A tyrosine sits on a helix of the adenine DNA glycosylase from Halobacillus sp. BBL2006, with a tryptophan and a glycine close by and acidic residues all around. This patch was the site for an 87-residue minibinder. Every structure and binding effect described here came from computation, and none was measured.

Target sequence: MLLLIQNEKKEILVEQRPSEGLLASLWQFPMVPLADLDEEAVKPWFYGEYGLHIELEKSVDQIKHVFSHLIWEMEVVKAKVVDGDLDRERSRFVNLEEMNDLPFPVSHQKAHKHINQ

Starting binder: QSFYSFLSSFKKKESREAFKDYIKFVEEEGKKLGVEIKIDRKGYRMKIPKNKKLRKAMRKYIKELIKKFKGDKILVVYLKQQLRKLQ

A model of the two together, with the target as the first chain:
């Protein structure tokens, strides 16, 4: 699950990958690992990882990503910050102009259209 | 009071009380070791301490809670997150 999370100022939560490893230093949207997570556990899990209370709105897309010989599919869900203080390394809220200038992997760039509306 | 909603995520009263007891345990053990524990009272979120003895005690406590409360999936998710961060 890929989360498009906005605060009251309409800013988007983004995070930068570590400077080493896969997709180093690229920016991404938060992803929830649903393999081990029931839907009711998503909000508590996100609070544990990011320090934010969120409300999930609706699924707006499904994105395919191809790496090597694998096809990865991600559900894109919009959400809003309702409380809390962001507490995650390399994460920040950005406005839409700044978001569009950050380097995202192609798979995450496909989600930009759902924010710019 | 939106600030109290995190604890209500735990379905069972026993699970909510067990989480509060875990927080109290961490505070008391930190005090014994001269370590001040910073906790976000709104969500019972704490910063991971650097002290190795305290981290080891927290890991032991969390593992027992996970065994005891296997049926509370939300509590277990949060406890596993804490355990991962306490590496």
């Amino acid at each position: 699950m890929l989360l498009l999370i906005q605060n009251e100022k309409k800013e988007i939560l983004v995070e930068q990958r570590p400077s080493e490893g896969l997709l180093a230093s690229l920016w991404q949207f938060p992803m929830v690992p649903l393999a081990d997570l029931d839907e009711e556990a998503v909000k508590p899990w996100f609070y544990g990882e990011y320090g934010l209370h969120i409300e999930l709105e609706k699924s707006v897309d499904q994105i395919k990503h191809v790496f090597s010989h694998l096809i990865w599919e991600m559900e894109v869900v919009k959400a809003k910050v309702v409380d809390g203080d962001l507490d995650r390394e390399r994460s920040r809220f950005v406005n839409l102009e700044e978001m569009n200038d950050l380097p995202f992997p192609v798979s995450h760039q496909k989600a930009h259209k759902h924010i710019n509306q | 009071q939106s600030f109290y909603s995190f604890l209500s995520s735990f379905k069972k009263k026993e699970s909510r009380e067990a989480f509060k007891d875990y927080i109290k345990f961490v505070e008391e053990e930190g005090k014994k070791l001269g370590v001040e524990i910073k906790i976000d009272r709104k969500g019972y979120r704490m910063k991971i301490p650097k002290n190795k003895k305290l981290r080891k005690a927290m890991r032991k406590y969390i593992k027992e809670l996970i065994k005891k409360f296997k049926g509370d999936k939300i509590l277990v998710v949060y406890l596993k997150q804490q355990l991962r961060k306490l590496q």

The binder began with its third helix lying along the target's Pro44, Trp45 and Gly48, while its loops reached Tyr47 and Asp87. At each step, a script mutated the reference, meaning the best design so far.

Step 1 combined R45E, K47Q and R84A, and predicted affinity decreased. The binder's Arg45 and Lys47 had formed salt bridges with the target's Asp87, and its Arg84 with Glu49. The variant had no reliable placement, plausibly because it gave up those pairings and brought a negative charge to an acidic surface.

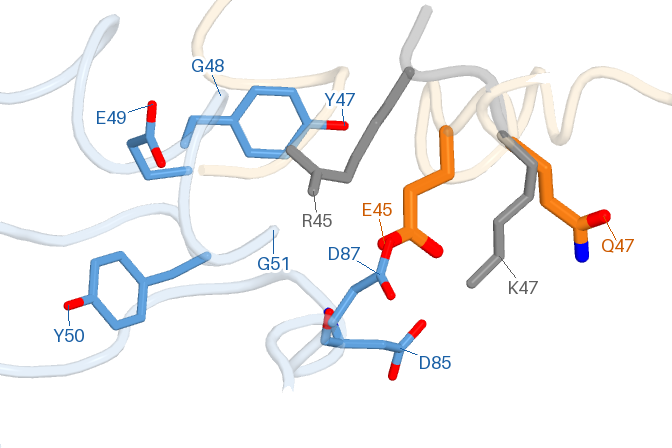
R45E and K47Q overlaid on the reference pose near the target's Tyr47 and Asp87, with old side chains gray, new ones orange and target residues blue. Dashes in these pictures mark polar contacts in a single prediction; some don't hold up in repeat predictions, and the text doesn't count them.

Step 2 tried E17K, N51S and L75F, which scored level with the reference. None of these positions touched the target consistently, before or after. The binder's Arg45 lost some contact with the target's Asp87, at no apparent cost.

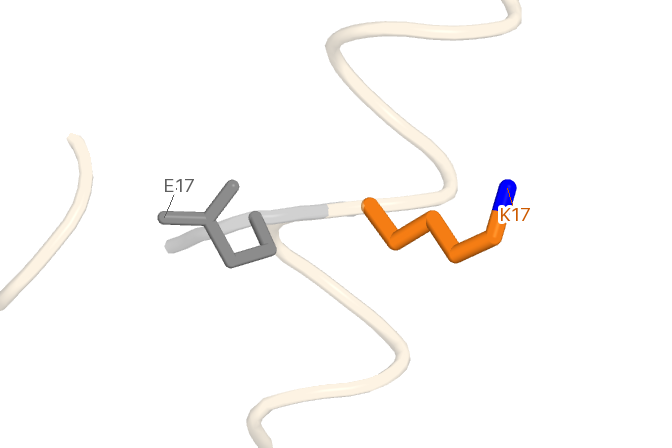
E17K, with no target residue near enough to draw.

With Y44Q, V77I and Y78F in step 3, the modelled interaction was about as strong as before. The binder's Ile77 rested against the target's Leu37 and Trp45, just as valine had. Binder position 44 lost its faint touch on Tyr47, and position 78 its contact with Gly48, while the binder's Ser9 settled against the target's Pro44.

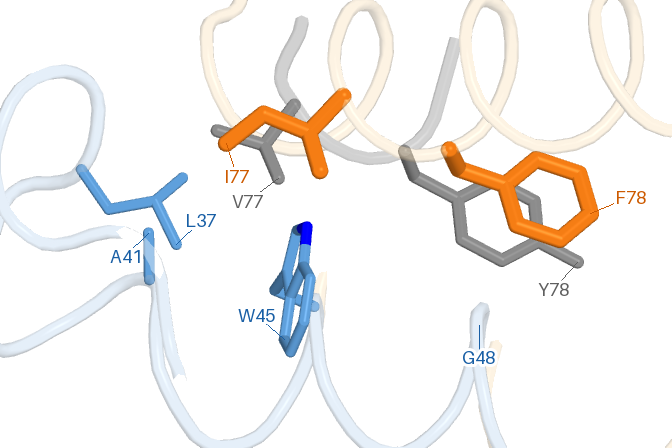
V77I and Y78F beside the target's Leu37, Trp45 and Gly48.

Step 4 brought F3L, K11I, V77W and Q81V, and the modelled interaction got weaker. The binder's Lys11 had paired with the target's Glu40, and its Gln81 had hydrogen-bonded to Glu49 and the Trp45 backbone. Neither replacement could do that, and tryptophan may have been too bulky for valine's place. No convincing complex emerged to separate these explanations.

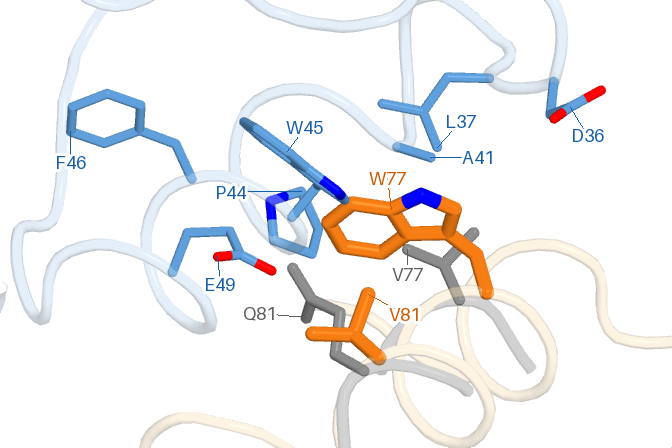
V77W and Q81V overlaid on the reference pose near the target's Leu37, Trp45 and Glu49.

S2F, F3Y, D40S and R45N followed in step 5 and scored below the reference. The binder's Asp40 had hydrogen-bonded to the target's Tyr47, while its Arg45 bonded to the backbone of Tyr47, Gly48 and Asp87. Asparagine lacks arginine's reach and charge, which may help explain why the binding position became uncertain.

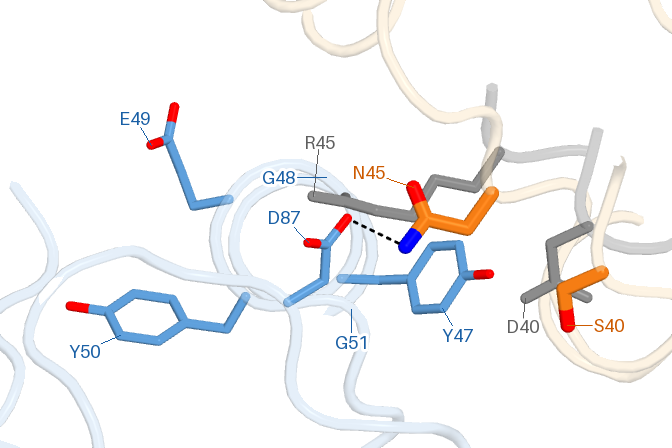
R45N and D40S near the target's Tyr47, Gly48 and Asp87.

In step 6, F6M, V77I and Y78E decreased predicted affinity and left the docking unresolved. The binder's Phe6 had leaned on the target's Tyr47, and its Tyr78 on Gly48. Since V77I had been tolerated in step 3, suspicion fell on losing these rings or adding an acid.

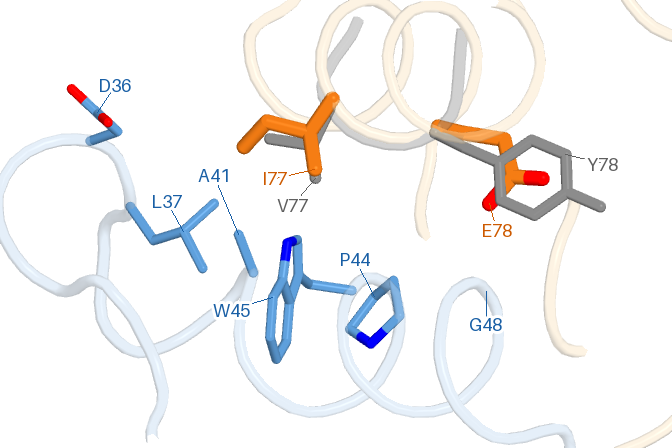
V77I and Y78E near the target's Pro44, Trp45 and Gly48.

Step 7 introduced D40W, G43S and Q81Y, and the design scored below the reference, without a dependable pose. The binder's Gly43 had only grazed the target's Tyr47. The other mutations put large rings where Asp40 and Gln81 had hydrogen-bonded to the target, so crowding was a possible cause.

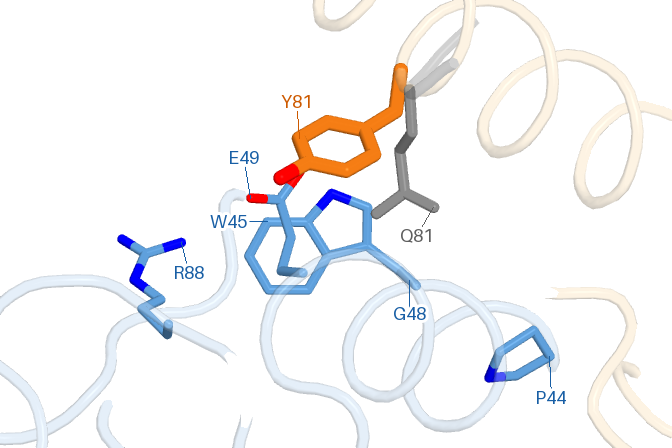
Q81Y overlaid on the reference pose beside the target's Trp45, Gly48 and Glu49.

For step 8, the mutations were F3Y, S9G, Y44M and R45L. The modelled interaction weakened, and the binder found no settled position. Of the binder residues replaced, only Arg45 had made substantial contact. Leucine could imitate its greasy stem, but offered nothing for the target's backbone oxygens or Asp87.

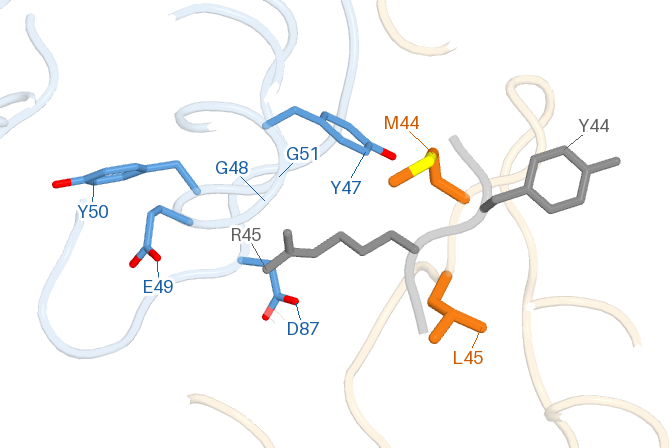
R45L and Y44M near the target's Tyr47, Gly51 and Asp87.

Predicted affinity with F3Y, S9H, V77L and Q81E, in step 9, decreased. The binder's Gln81 had hydrogen-bonded to the target's Glu49, which a glutamate would be expected to repel. Leucine also changed the shape presented to the target's Trp45, though the pose was too uncertain to check either idea.

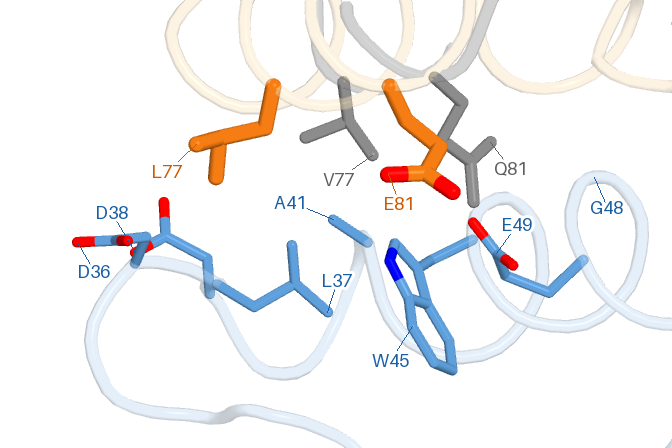
Q81E and V77L overlaid on the reference pose near the target's Leu37, Trp45 and Glu49.

Step 10 made R45V, K47M and K85R, and scored below the reference, with no trustworthy complex. Arginine could in principle preserve the bond from the binder's Lys85 to the target's Gly48 backbone. The likelier trouble lay in the loop, where the charged partners of the target's Asp87 had become hydrophobic.

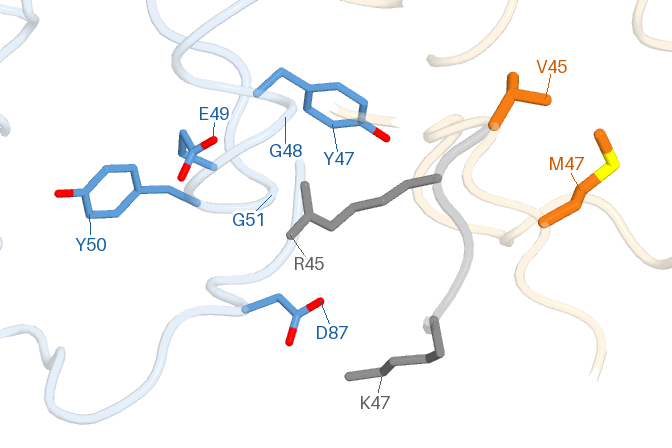
R45V and K47M near the target's Tyr47 and Asp87.

F3G, R45Y, R84K and K85F made up step 11, and the modelled interaction got weaker. Lysine kept the charge that the binder's Arg84 had offered the target's Glu49, but rings replaced the basic side chains that had bonded to the Gly48 backbone. Losing those bonds and charges may explain why no clear binding mode remained.

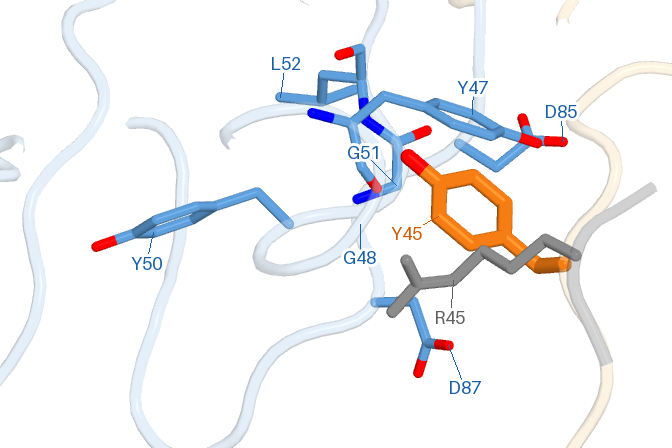
R45Y overlaid on the reference pose by the target's Tyr47, Gly48 and Asp87.

Step 12 combined F3T, K47S and Q81V, and predicted affinity increased. The binder's Val81 gave up glutamine's hydrogen bonds but fitted against the target's Trp45, Gly48 and Glu49, suggesting that a compact nonpolar group was enough there. The binder's Ser47 dropped the salt bridge to Asp87, and its Thr3 made no steady contact.

Elsewhere, the binder's Lys42 gained a salt bridge to the target's Asp83 and its Tyr78 reached Tyr47, although its Arg84 came near the like-charged Arg88. Q81V had also appeared in step 4, so its effect evidently depended on its company. All three mutations were carried into the new reference.

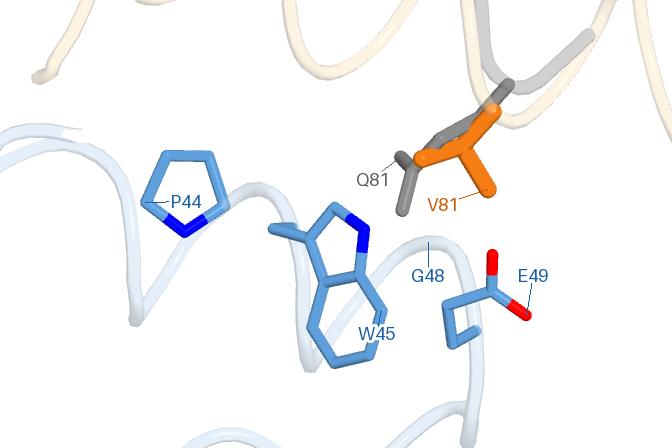
Q81V beside the target's Pro44, Trp45, Gly48 and Glu49.

Step 13 tried R45W, I74H and V77Y, which scored far below that reference. The binder's Ile74 had rested on the target's Glu40 and Pro44, and its Val77 on Leu37, Ala41 and Trp45. Rings may have fitted poorly there, just as the loop lost its arginine. The variant could not be placed with confidence.

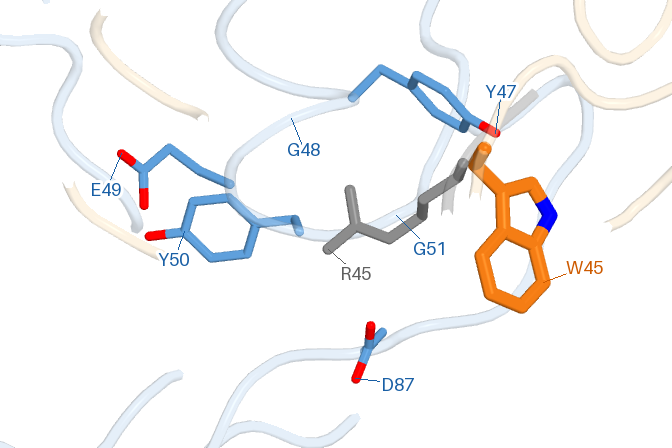
R45W overlaid on the reference pose near the target's Tyr47, Gly51 and Asp87.

With S2R, Y44Q, M46I and V77I in step 14, the modelled interaction got much stronger. The binder's Ile77 covered the target's Ala41, Pro44 and Trp45, trading Leu37 for Pro44. Its Arg2 and Ile46 made no steady contact, and its Gln44 only brushed Tyr47. Nearby, the binder's Arg41 gained packing and a hydrogen bond from its backbone to the target's Asp85, its Ser47 bonded to Asp87, and its Arg84 no longer sat close to Arg88.

Y44Q and V77I had brought no net gain in step 3, so neither could simply take the credit. The loop may have been reshaped indirectly. All four mutations were kept, and this design became the reference.

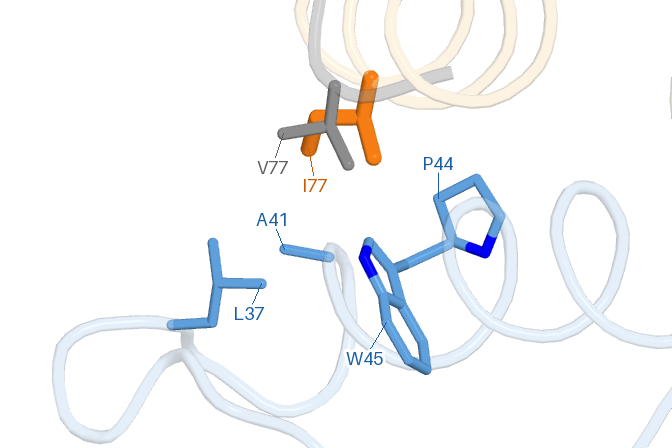
V77I beside the target's Leu37, Ala41, Pro44 and Trp45.

R41S, Y78M, Q82V and R84F came in step 15, and predicted affinity decreased sharply. The binder's Arg41 and Arg84 had formed salt bridges with the target's Asp85 and Glu49, its Tyr78 had covered Tyr47 and Gly48, and its Gln82 had bonded to the Gly48 backbone. Disturbing loop and helix together probably explained the lack of a credible pose.

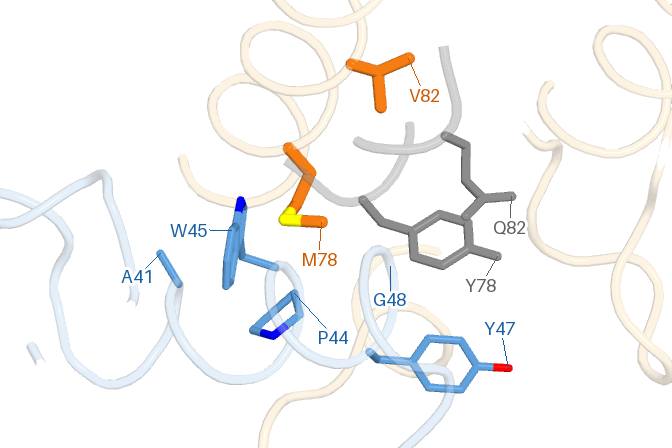
Y78M and Q82V near the target's Trp45, Tyr47 and Gly48.

Step 16 applied K42L, R45Y and Y78M, and the modelled interaction became far weaker, with no well-defined complex. The binder's Lys42 and Arg45 had paired with the target's Asp83 and Asp87. Their neutral replacements could not, and methionine lacked the flat face that Tyr78 had laid against the target's helix.

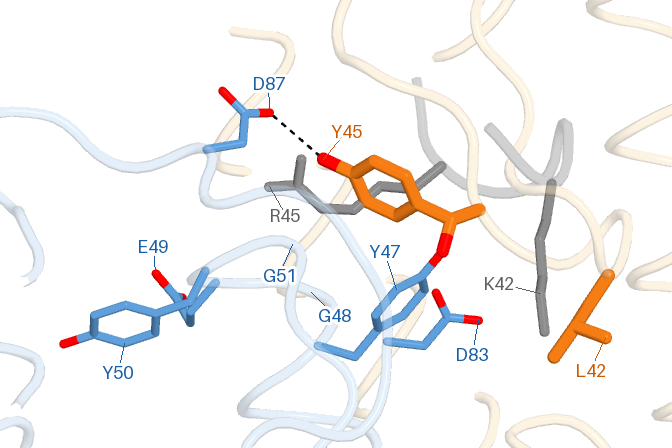
R45Y and K42L near the target's Tyr47, Asp83 and Asp87.

In step 17, T3F, D40E, I77V and Y78I scored far below the reference, and the binder shifted. Its Glu40 lost aspartate's hydrogen bond to the target's Tyr47, its Val77 touched Leu37 and Trp45, and its Ile78 left Tyr47 and Gly48 for Pro44. Its Phe3 made no steady contact, and its Arg41 lost the backbone bond to Asp85. Even modest changes in length and shape seemed enough, together, to upset the fit.

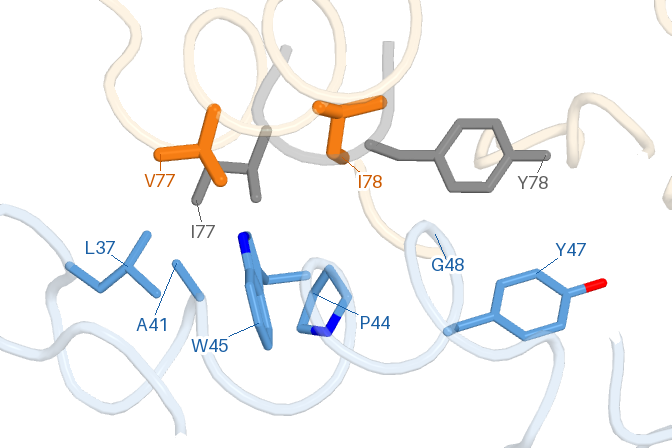
I77V and Y78I near the target's Pro44, Trp45, Tyr47 and Gly48.

Step 18 made F6L, R41F and I74M, and predicted affinity decreased by a wide margin. The binder's Leu6 added contact with the target's Pro44, and its Met74 with Glu40 and Ala41. However, its Phe41 rested on Asp83, abandoning arginine's salt bridge and backbone bond to Asp85, and its Gln82 lost the bond to Gly48. The extra packing apparently did not repay those losses.

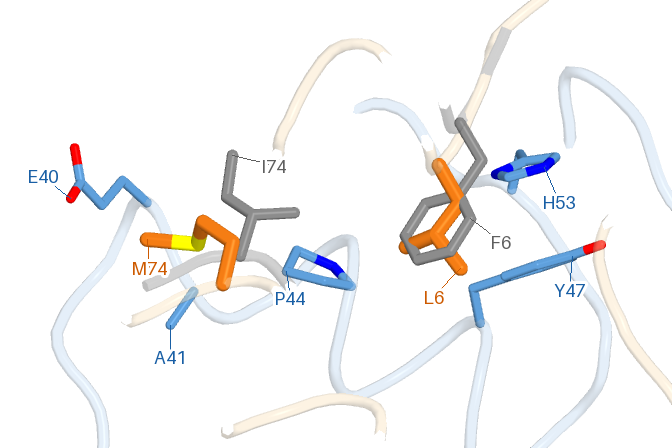
I74M and F6L near the target's Glu40, Pro44 and Tyr47.

The best design was the one from step 14, carrying S2R, F3T, Y44Q, M46I, K47S, V77I and Q81V. It scored far above the start, with a confidently predicted interface.

Final binder: QRTYSFLSSFKKKESREAFKDYIKFVEEEGKKLGVEIKIDRKGQRISIPKNKKLRKAMRKYIKELIKKFKGDKILVIYLKVQLRKLQ

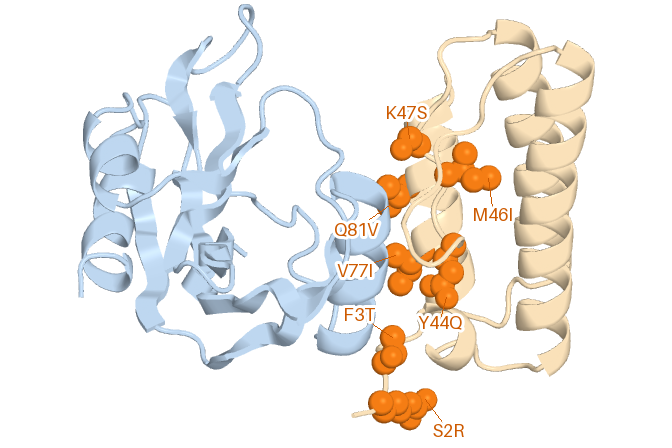
The whole final complex, with the target pale blue, the binder pale orange and side chains that differ from the start as orange spheres.

For this target, the predictions favor a compact nonpolar contact surrounded by positive charge. On the binder's third helix, Ile74, Ile77 and Val81 covered the target's surface around Pro44 and Trp45. The binder's Phe6 and Tyr78 packed against Tyr47, its short Asp40 hydrogen-bonded to that tyrosine, and its Gln82 bonded to the Gly48 backbone.

Around this center, the predictions favor basic side chains: Arg41 for the target's Asp85, Lys42 for Asp83, Arg45 for Asp87, Lys73 for Asp38, and Arg84 and Lys85 for Glu49. Binder position 47 could manage with a small serine. Every variant that replaced the binder's Arg45 lost ground, as did those with rings at binder positions 77 or 81, acids at 78 or 81, or a nonaromatic residue at 78. These mutations always came in groups, so they are patterns to avoid rather than isolated causes.